# A Minibinder and Its Variants Against a Megasphaera Nucleotidyltransferase Family Protein

The target is a nucleotidyltransferase family protein from Megasphaera.

Target sequence: MGIIMTVYSIYEEPVQRVKDVVLQHFKERDVRVYLFGSWARGEQKMSSDIDIAIDSRDDISYEITLLRERLEESTIPRHVDVVDMHHAGAALCRRIREEGVLWKE

Starting minibinder: NVPMMSKEKLSIWLTLNARRVKRSGDPQLAREFRELAAQAWEARRNGDAERVSAVMHIIQEKVRLGYKAKHRRDRALGLAQ

Predicted structure:
Amino acid sequence: MGIIMTVYSIYEEPVQRVKDVVLQHFKERDVRVYLFGSWARGEQKMSSDIDIAIDSRDDISYEITLLRERLEESTIPRHVDVVDMHHAGAALCRRIREEGVLWKE
Amino acid sequence: NVPMMSKEKLSIWLTLNARRVKRSGDPQLAREFRELAAQAWEARRNGDAERVSAVMHIIQEKVRLGYKAKHRRDRALGLAQ
């Protein structure tokens, strides 16, 4: 339980905290949530931004803005970049779907 | 098919984004945001739902990228969390 949260947790703890916040925020919403970018590829540095993408059929711009506010007010020591796939270009959306780590379906 | 954003919903959405723009401390982003917000309202007044949506998309991307750039600057200056 607590033991496995050792050295490797130091570098991944911010990502788990982001996951918890994002999944709670969209708990009652029918959206897909992906981790993408350097953290998803295992190419991250300690200071790397955490890249999250939200895939919704509906326009959820309001909920995306509220999520960004919540993440900014959190104690998470990393910048979280939230991409709204409803408004993103097709090429980026395709890369996210192909390369992203699915956090919620 | 682009539904027209209600006046109330657009106002709230722009206000939330204005808060992010203010916190960015980026005067160029603030100027661009004010111009785009005015364009969104004009498009809405003209009944052009597709233009409202397009301008909202542009705002969303500029604010996201501007905030990402702010965080990069804060890290470089030792101010980042």

All structures and changes in binding described here are computed predictions, not measurements.

## Variant 1: Q60H/K68Y

Modelling Q60H/K68Y suggests poorer binding than that of the starting design, which remains the parent. Both mutations lie in the binder's helix 3, where Gln60 hydrogen-bonds to target Asp84 and Lys68 forms salt bridges with target Asp51 and Asp81. The variant cannot be placed reliably on the target. Removing a positive charge beside two carboxylates is a plausible cost, although the two mutations cannot be judged separately.

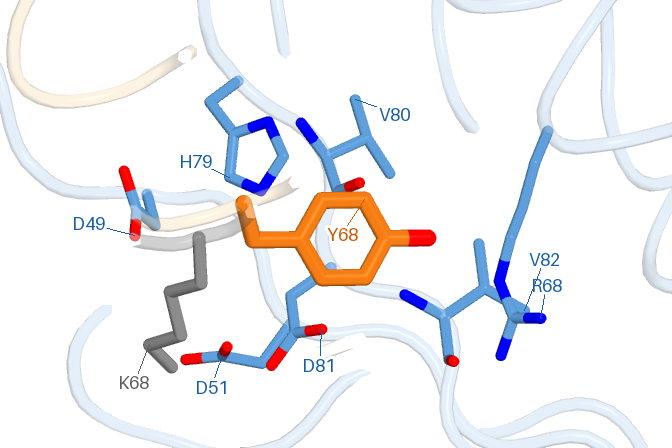
K68Y overlaid on the parent's pose, with the old side chain gray, the new one orange and target residues, including Asp49, Asp51 and Asp81, blue. Only one of the repeated predictions is pictured each time, with dashes for its possible hydrogen bonds; only those that persist from model to model count as bonds in the text.

## Variant 2: Q60G

Predicted affinity improves with Q60G, and this variant becomes the parent. Glycine gives up the hydrogen bond to target Asp84 and only grazes target Arg68, while binder Tyr67 gains packing against target His79. The hydrogen bond is evidently dispensable, and removing the side chain may let helix 3 settle more comfortably against the target.

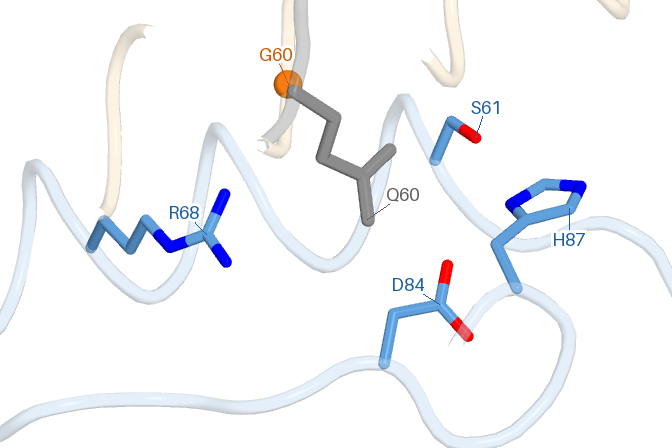
Q60G beside target Ser61, Arg68, Asp84 and His87.

## Variant 3: W13A

The computed effect of W13A on binding is favorable, and the mutation joins Q60G in the parent. In the binder's helix 1, Trp13 packs against target Tyr62 and Thr65 and hydrogen-bonds to Thr65 and the Ser61 backbone. Alanine keeps only the Tyr62 contact, but binder Arg20 gains a salt bridge to target Glu72. The bulky indole, for all its contacts, may hold the helix in a less favorable position.

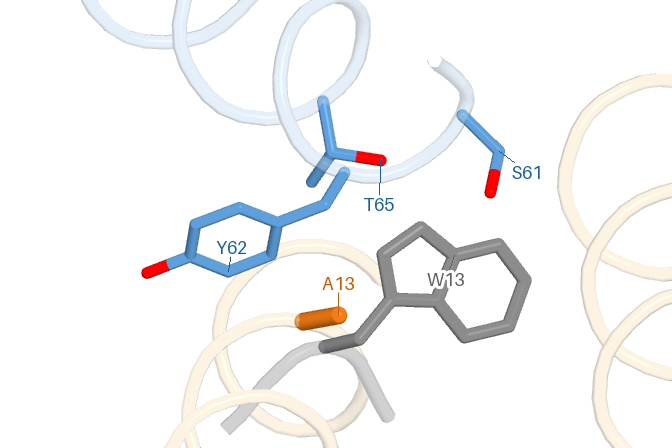
W13A with target Ser61, Tyr62 and Thr65.

## Variant 4: R23Y/S53Y

The prediction for R23Y/S53Y points to much poorer binding, and the parent is kept. Binder Arg23, in helix 1, forms a salt bridge with target Glu72, while Ser53, in helix 3, hydrogen-bonds to target Asp59. No dependable complex emerges with the two tyrosines. Lost charge at position 23, added bulk at position 53, or both could be responsible.

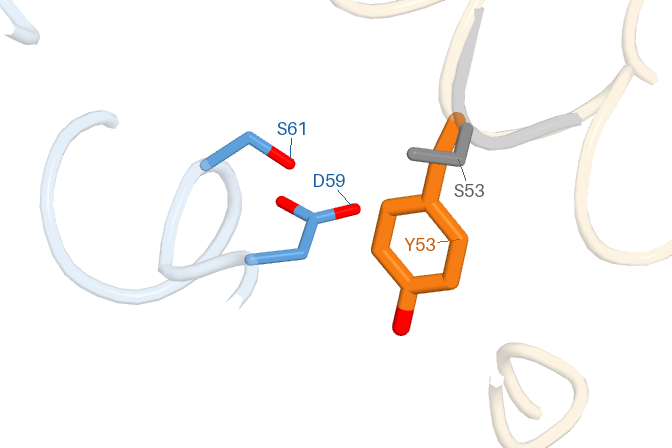
S53Y superimposed on the parent's pose, near target Asp59 and Ser61.

## Variant 5: K9N

Expected affinity falls sharply with K9N, which is not retained. Lys9, in the binder's helix 1, rests against target Tyr62, whereas the variant's position on the target is uncertain. Lysine's long methylene chain can cover an aromatic ring. Asparagine is shorter and less suited to a helix, and either property may matter.

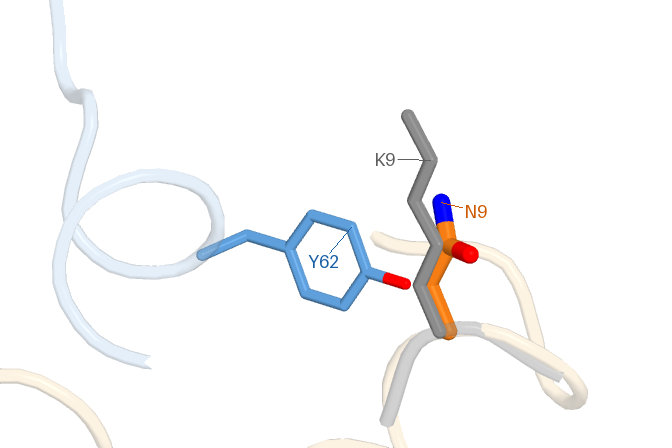
K9N and target Tyr62, shown in the parent's pose.

## Variant 6: H57Q

The modelled effect of H57Q on binding is strongly detrimental, so the parent stands. His57, in the binder's helix 3, hydrogen-bonds to target Asp59 and His87 and packs against Ser61 and His87. The glutamine variant has no well-defined binding mode. Glutamine can also donate and accept hydrogen bonds, so that ability alone appears insufficient here.

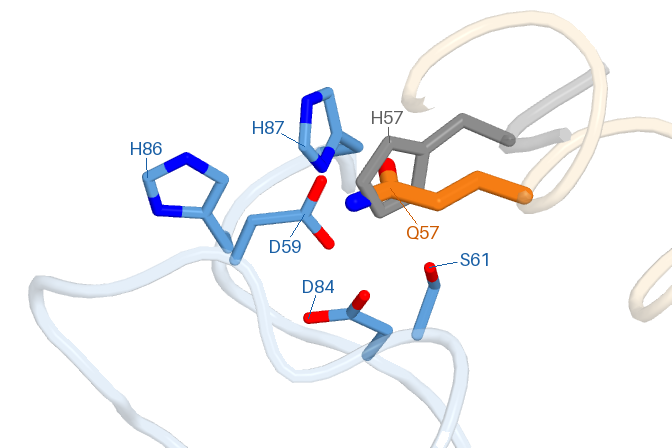
H57Q laid onto the parent's pose, among target Asp59, Ser61 and His87.

## Variant 7: K9M/G60D

Modelling K9M/G60D suggests far weaker binding, and neither mutation is kept. In the parent, Lys9 lies against target Tyr62 and Gly60 just brushes target Arg68; the new residues' contacts cannot be assigned. Methionine preserves much of lysine's length without its charge, while aspartate introduces a carboxylate that target Asp84 might repel. Either change could account for the loss.

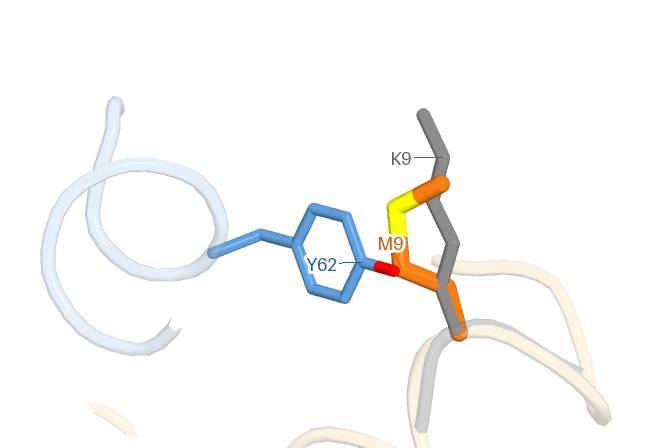
K9M overlaid on the parent's pose beside target Tyr62.

## Variant 8: R64Y

Predicted affinity is severely compromised by R64Y, and the parent is unchanged. Arg64, in the binder's helix 3, forms a salt bridge with target Asp81 and packs against both Asp81 and Arg68, despite the latter's like charge. Tyrosine instead packs against target Val80 and Asp81 and hydrogen-bonds to their backbone.

Elsewhere, binder Met5 and Ala13 gain packing with target Tyr62 and Thr65, respectively, and the hydrogen bond to target His87 passes from binder His57 to Ser53. The salt bridge seems to be worth more than these new contacts and the relief of charge repulsion together.

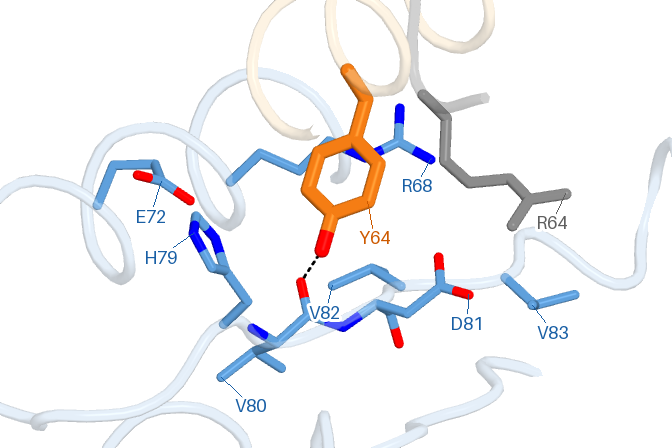
R64Y with target Arg68, Val80, Asp81 and their neighbors.

## Variant 9: K9I

K9I has a strongly adverse computed effect on binding and is set aside. The packing of binder Lys9 against target Tyr62 gives way to a complex too uncertain to interpret. Isoleucine is nonpolar and could in principle suit an aromatic ring, so hydrophobicity alone does not appear to satisfy this position.

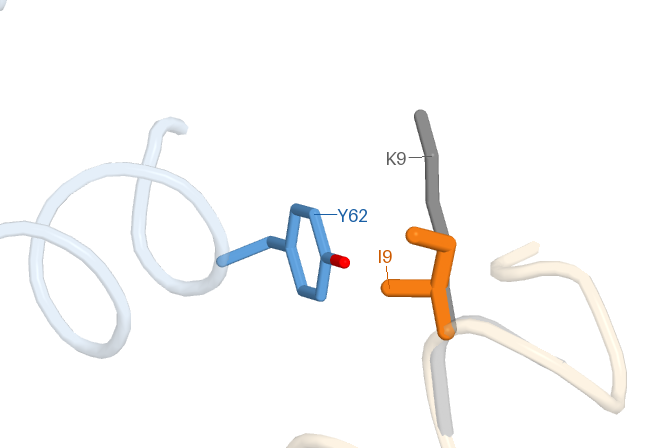
K9I next to target Tyr62, using the parent's pose.

## Variant 10: L16M

Calculations on L16M suggest much poorer binding, and the parent keeps its leucine. Leu16, in the binder's helix 1, packs against target Thr65 and Glu69, while the variant finds no convincing placement. Methionine is similarly hydrophobic but longer and more flexible, and may fit less well against this target helix.

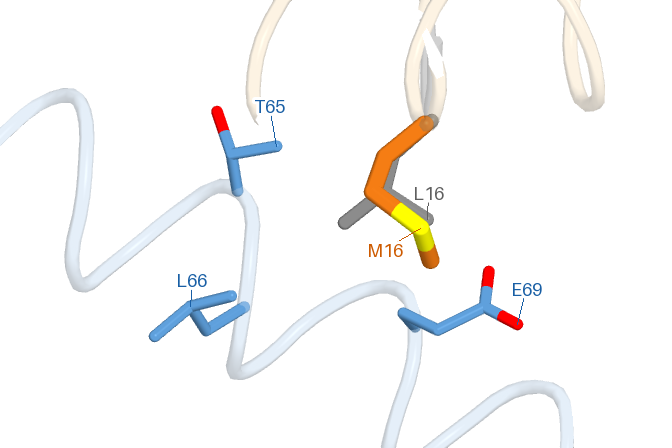
L16M superimposed on the parent's pose, facing target Thr65, Leu66 and Glu69.

## Variant 11: R20Q/H57A

Expected affinity drops steeply with R20Q/H57A, and the pair is discarded. Glutamine cannot reproduce the salt bridge from binder Arg20 to target Glu72, and alanine lacks the ring with which binder His57 engages target Asp59, Ser61 and His87. No reliable structure shows what replaces these contacts, and the loss cannot be apportioned between the mutations.

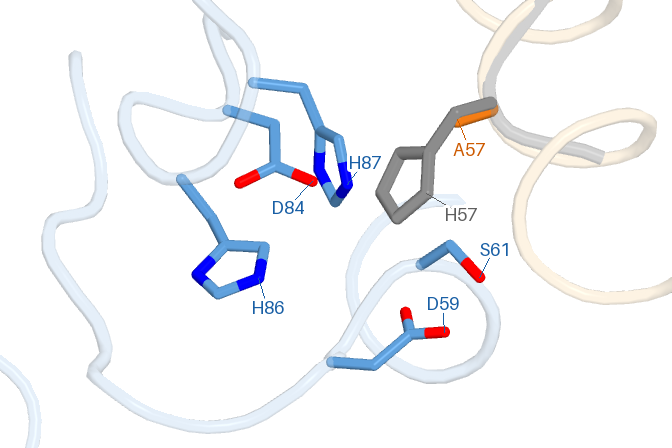
H57A in the parent's pose, near target Asp59, Ser61 and His87.

## Variant 12: I12S

The predicted effect of I12S on binding is highly unfavorable, leaving the parent in place. Ile12, about a turn from Lys9 in the binder's helix 1, also packs against target Tyr62. The variant's binding geometry is unresolved, but a small polar serine would probably leave part of that ring uncovered.

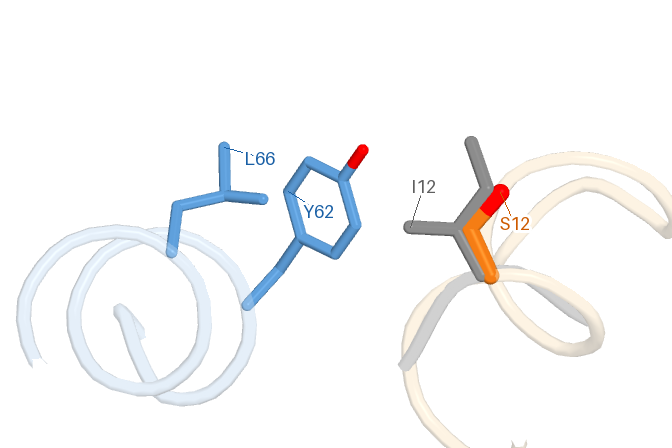
I12S laid onto the parent's pose, with target Tyr62 and Leu66.

## Variant 13: L16P

Modelling L16P suggests far poorer binding, and it is not carried forward. Binder Leu16 contacts target Thr65 and Glu69, but no trustworthy arrangement is found with proline. Lacking a backbone amide hydrogen, proline probably distorts helix 1 and displaces the contact residues on either side.

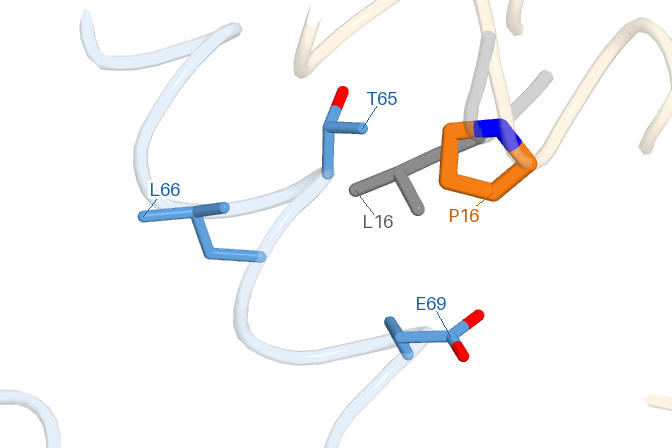
L16P overlaid on the parent's pose, opposite target Thr65, Leu66 and Glu69.

## Variant 14: K9V

Computed affinity is greatly reduced by K9V, so Lys9 stays in the parent, against target Tyr62. The valine variant cannot be positioned with confidence. Asparagine, isoleucine and valine are all shorter than lysine and uncharged, so the position may need reach, charge or both. The Tyr62 contact alone does not settle which.

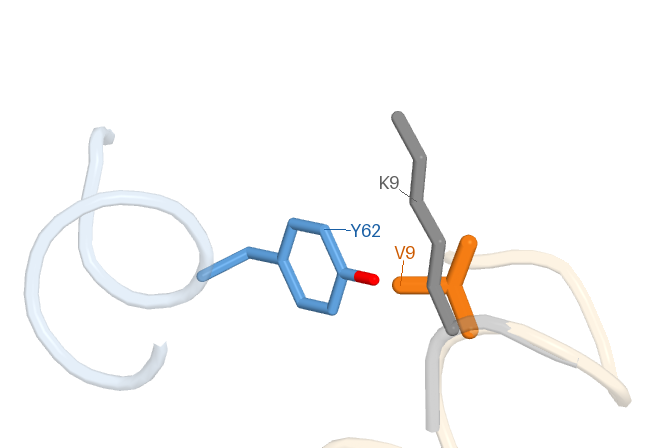
K9V beside target Tyr62, drawn in the parent's pose.

## Variant 15: R64K/K68N

The modelled effect of R64K/K68N on binding is severely detrimental, and the parent is retained. Binder Arg64 pairs with target Asp81, and binder Lys68 with target Asp49, Asp51 and Asp81; the variant's contacts remain undetermined. Position 64 keeps its charge but loses the guanidinium group, while position 68 becomes neutral. Poorer pairing with the aspartate cluster is a likely cause, though neither mutation is isolated.

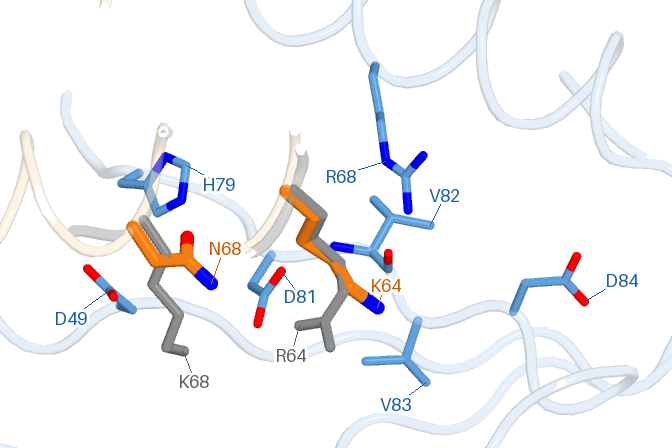
R64K/K68N superimposed on the parent's pose, near target Asp49, Arg68 and Asp81.

## Variant 16: H57V/Y67M

The prediction for H57V/Y67M indicates better binding, and both helix 3 mutations enter the parent. Binder Val57 keeps histidine's packing against target His87 but loses its hydrogen bonds and its contact with target Ser61. Binder Tyr67 hydrogen-bonds to target Glu72 and packs against Glu72 and His79, whereas Met67 only skims those two residues. Binder Arg20 also comes close to the like charge of target Arg68.

These contacts do not explain the gain, and neither mutation can be credited alone. The outcome does suggest that the His57 and Tyr67 hydrogen bonds are not essential.

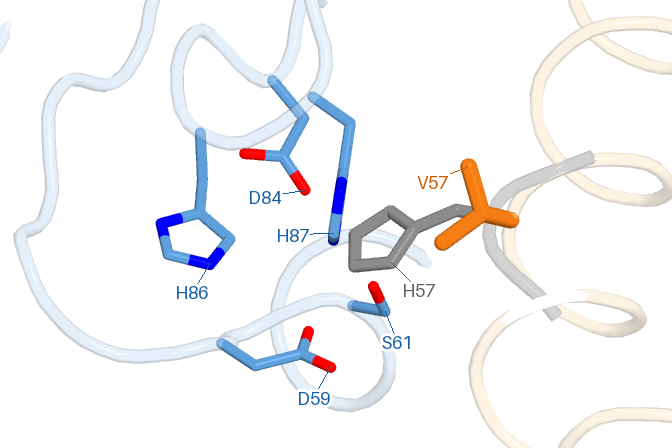
H57V among target Asp59, Ser61, Asp84, His86 and His87.

## Variant 17: L16V

Predicted affinity rises with L16V, which is carried forward. Like leucine, binder Val16 packs against target Thr65 and Glu69. Binder Arg23 gains a salt bridge to target Glu73 as binder Arg19 loses one, and binder Met67 now packs against target Glu72. Taken with the methionine and proline results, this suggests that a shorter side chain lets neighboring contacts adjust, provided the helical backbone is preserved.

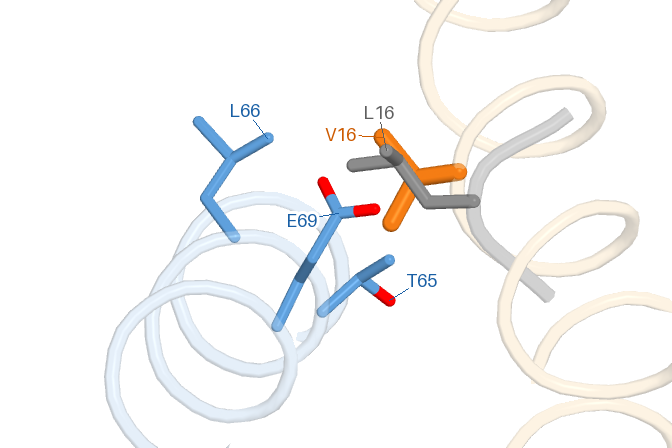
L16V facing target Thr65, Leu66 and Glu69.

## The resulting design

The best design in the series carries W13A/L16V/H57V/Q60G/Y67M. It is predicted to bind far better than the starting design, and its interface is modelled with confidence.

Final sequence: NVPMMSKEKLSIALTVNARRVKRSGDPQLAREFRELAAQAWEARRNGDAERVSAVMVIIGEKVRLGMKAKHRRDRALGLAQ

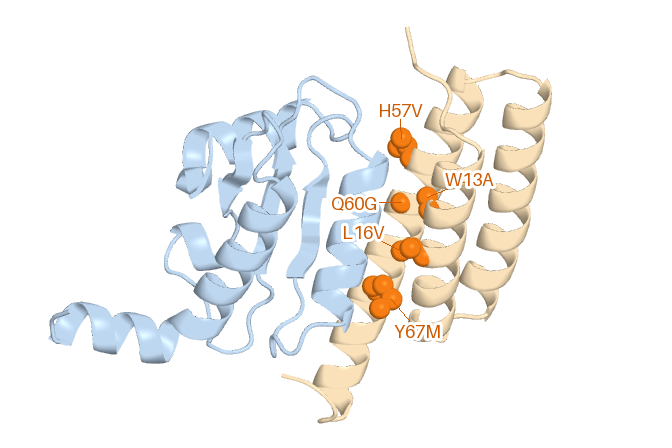
The whole final complex, with the target pale blue, the binder pale orange and the side chains that differ from the start as orange spheres.

## What this target wants from a binder

On the binder's helix 1, the predictions favor Lys9, Ile12 and a small Ala13 around target Tyr62, followed by a compact Val16 against target Thr65 and Glu69. Binder Arg19, Arg20 and Arg23 then supply positive charge to the target's acidic stretch of Glu69, Glu72 and Glu73.

On helix 3, they favor Arg64 and Lys68 facing the target aspartates, with both reaching Asp81 and Lys68 also reaching Asp49. Glycine is preferred to glutamine at position 60. Val57 and Met67 are favored as a pair, lying against target His87 and Glu72, respectively. Binder His71 and Arg75 contact target His79 and Ser47, but their importance is untested.

The predictions disfavor shorter, neutral residues at binder position 9, serine at 12, tryptophan at 13, methionine or proline at 16, glutamine at 57 and tyrosine at 64. Every variant that neutralizes Arg20, Arg23, Arg64 or Lys68 fares worse, although only Arg64 is tested alone. Overall, the models reward complementary charge and well-fitted side chains more than bulk or additional hydrogen bonds.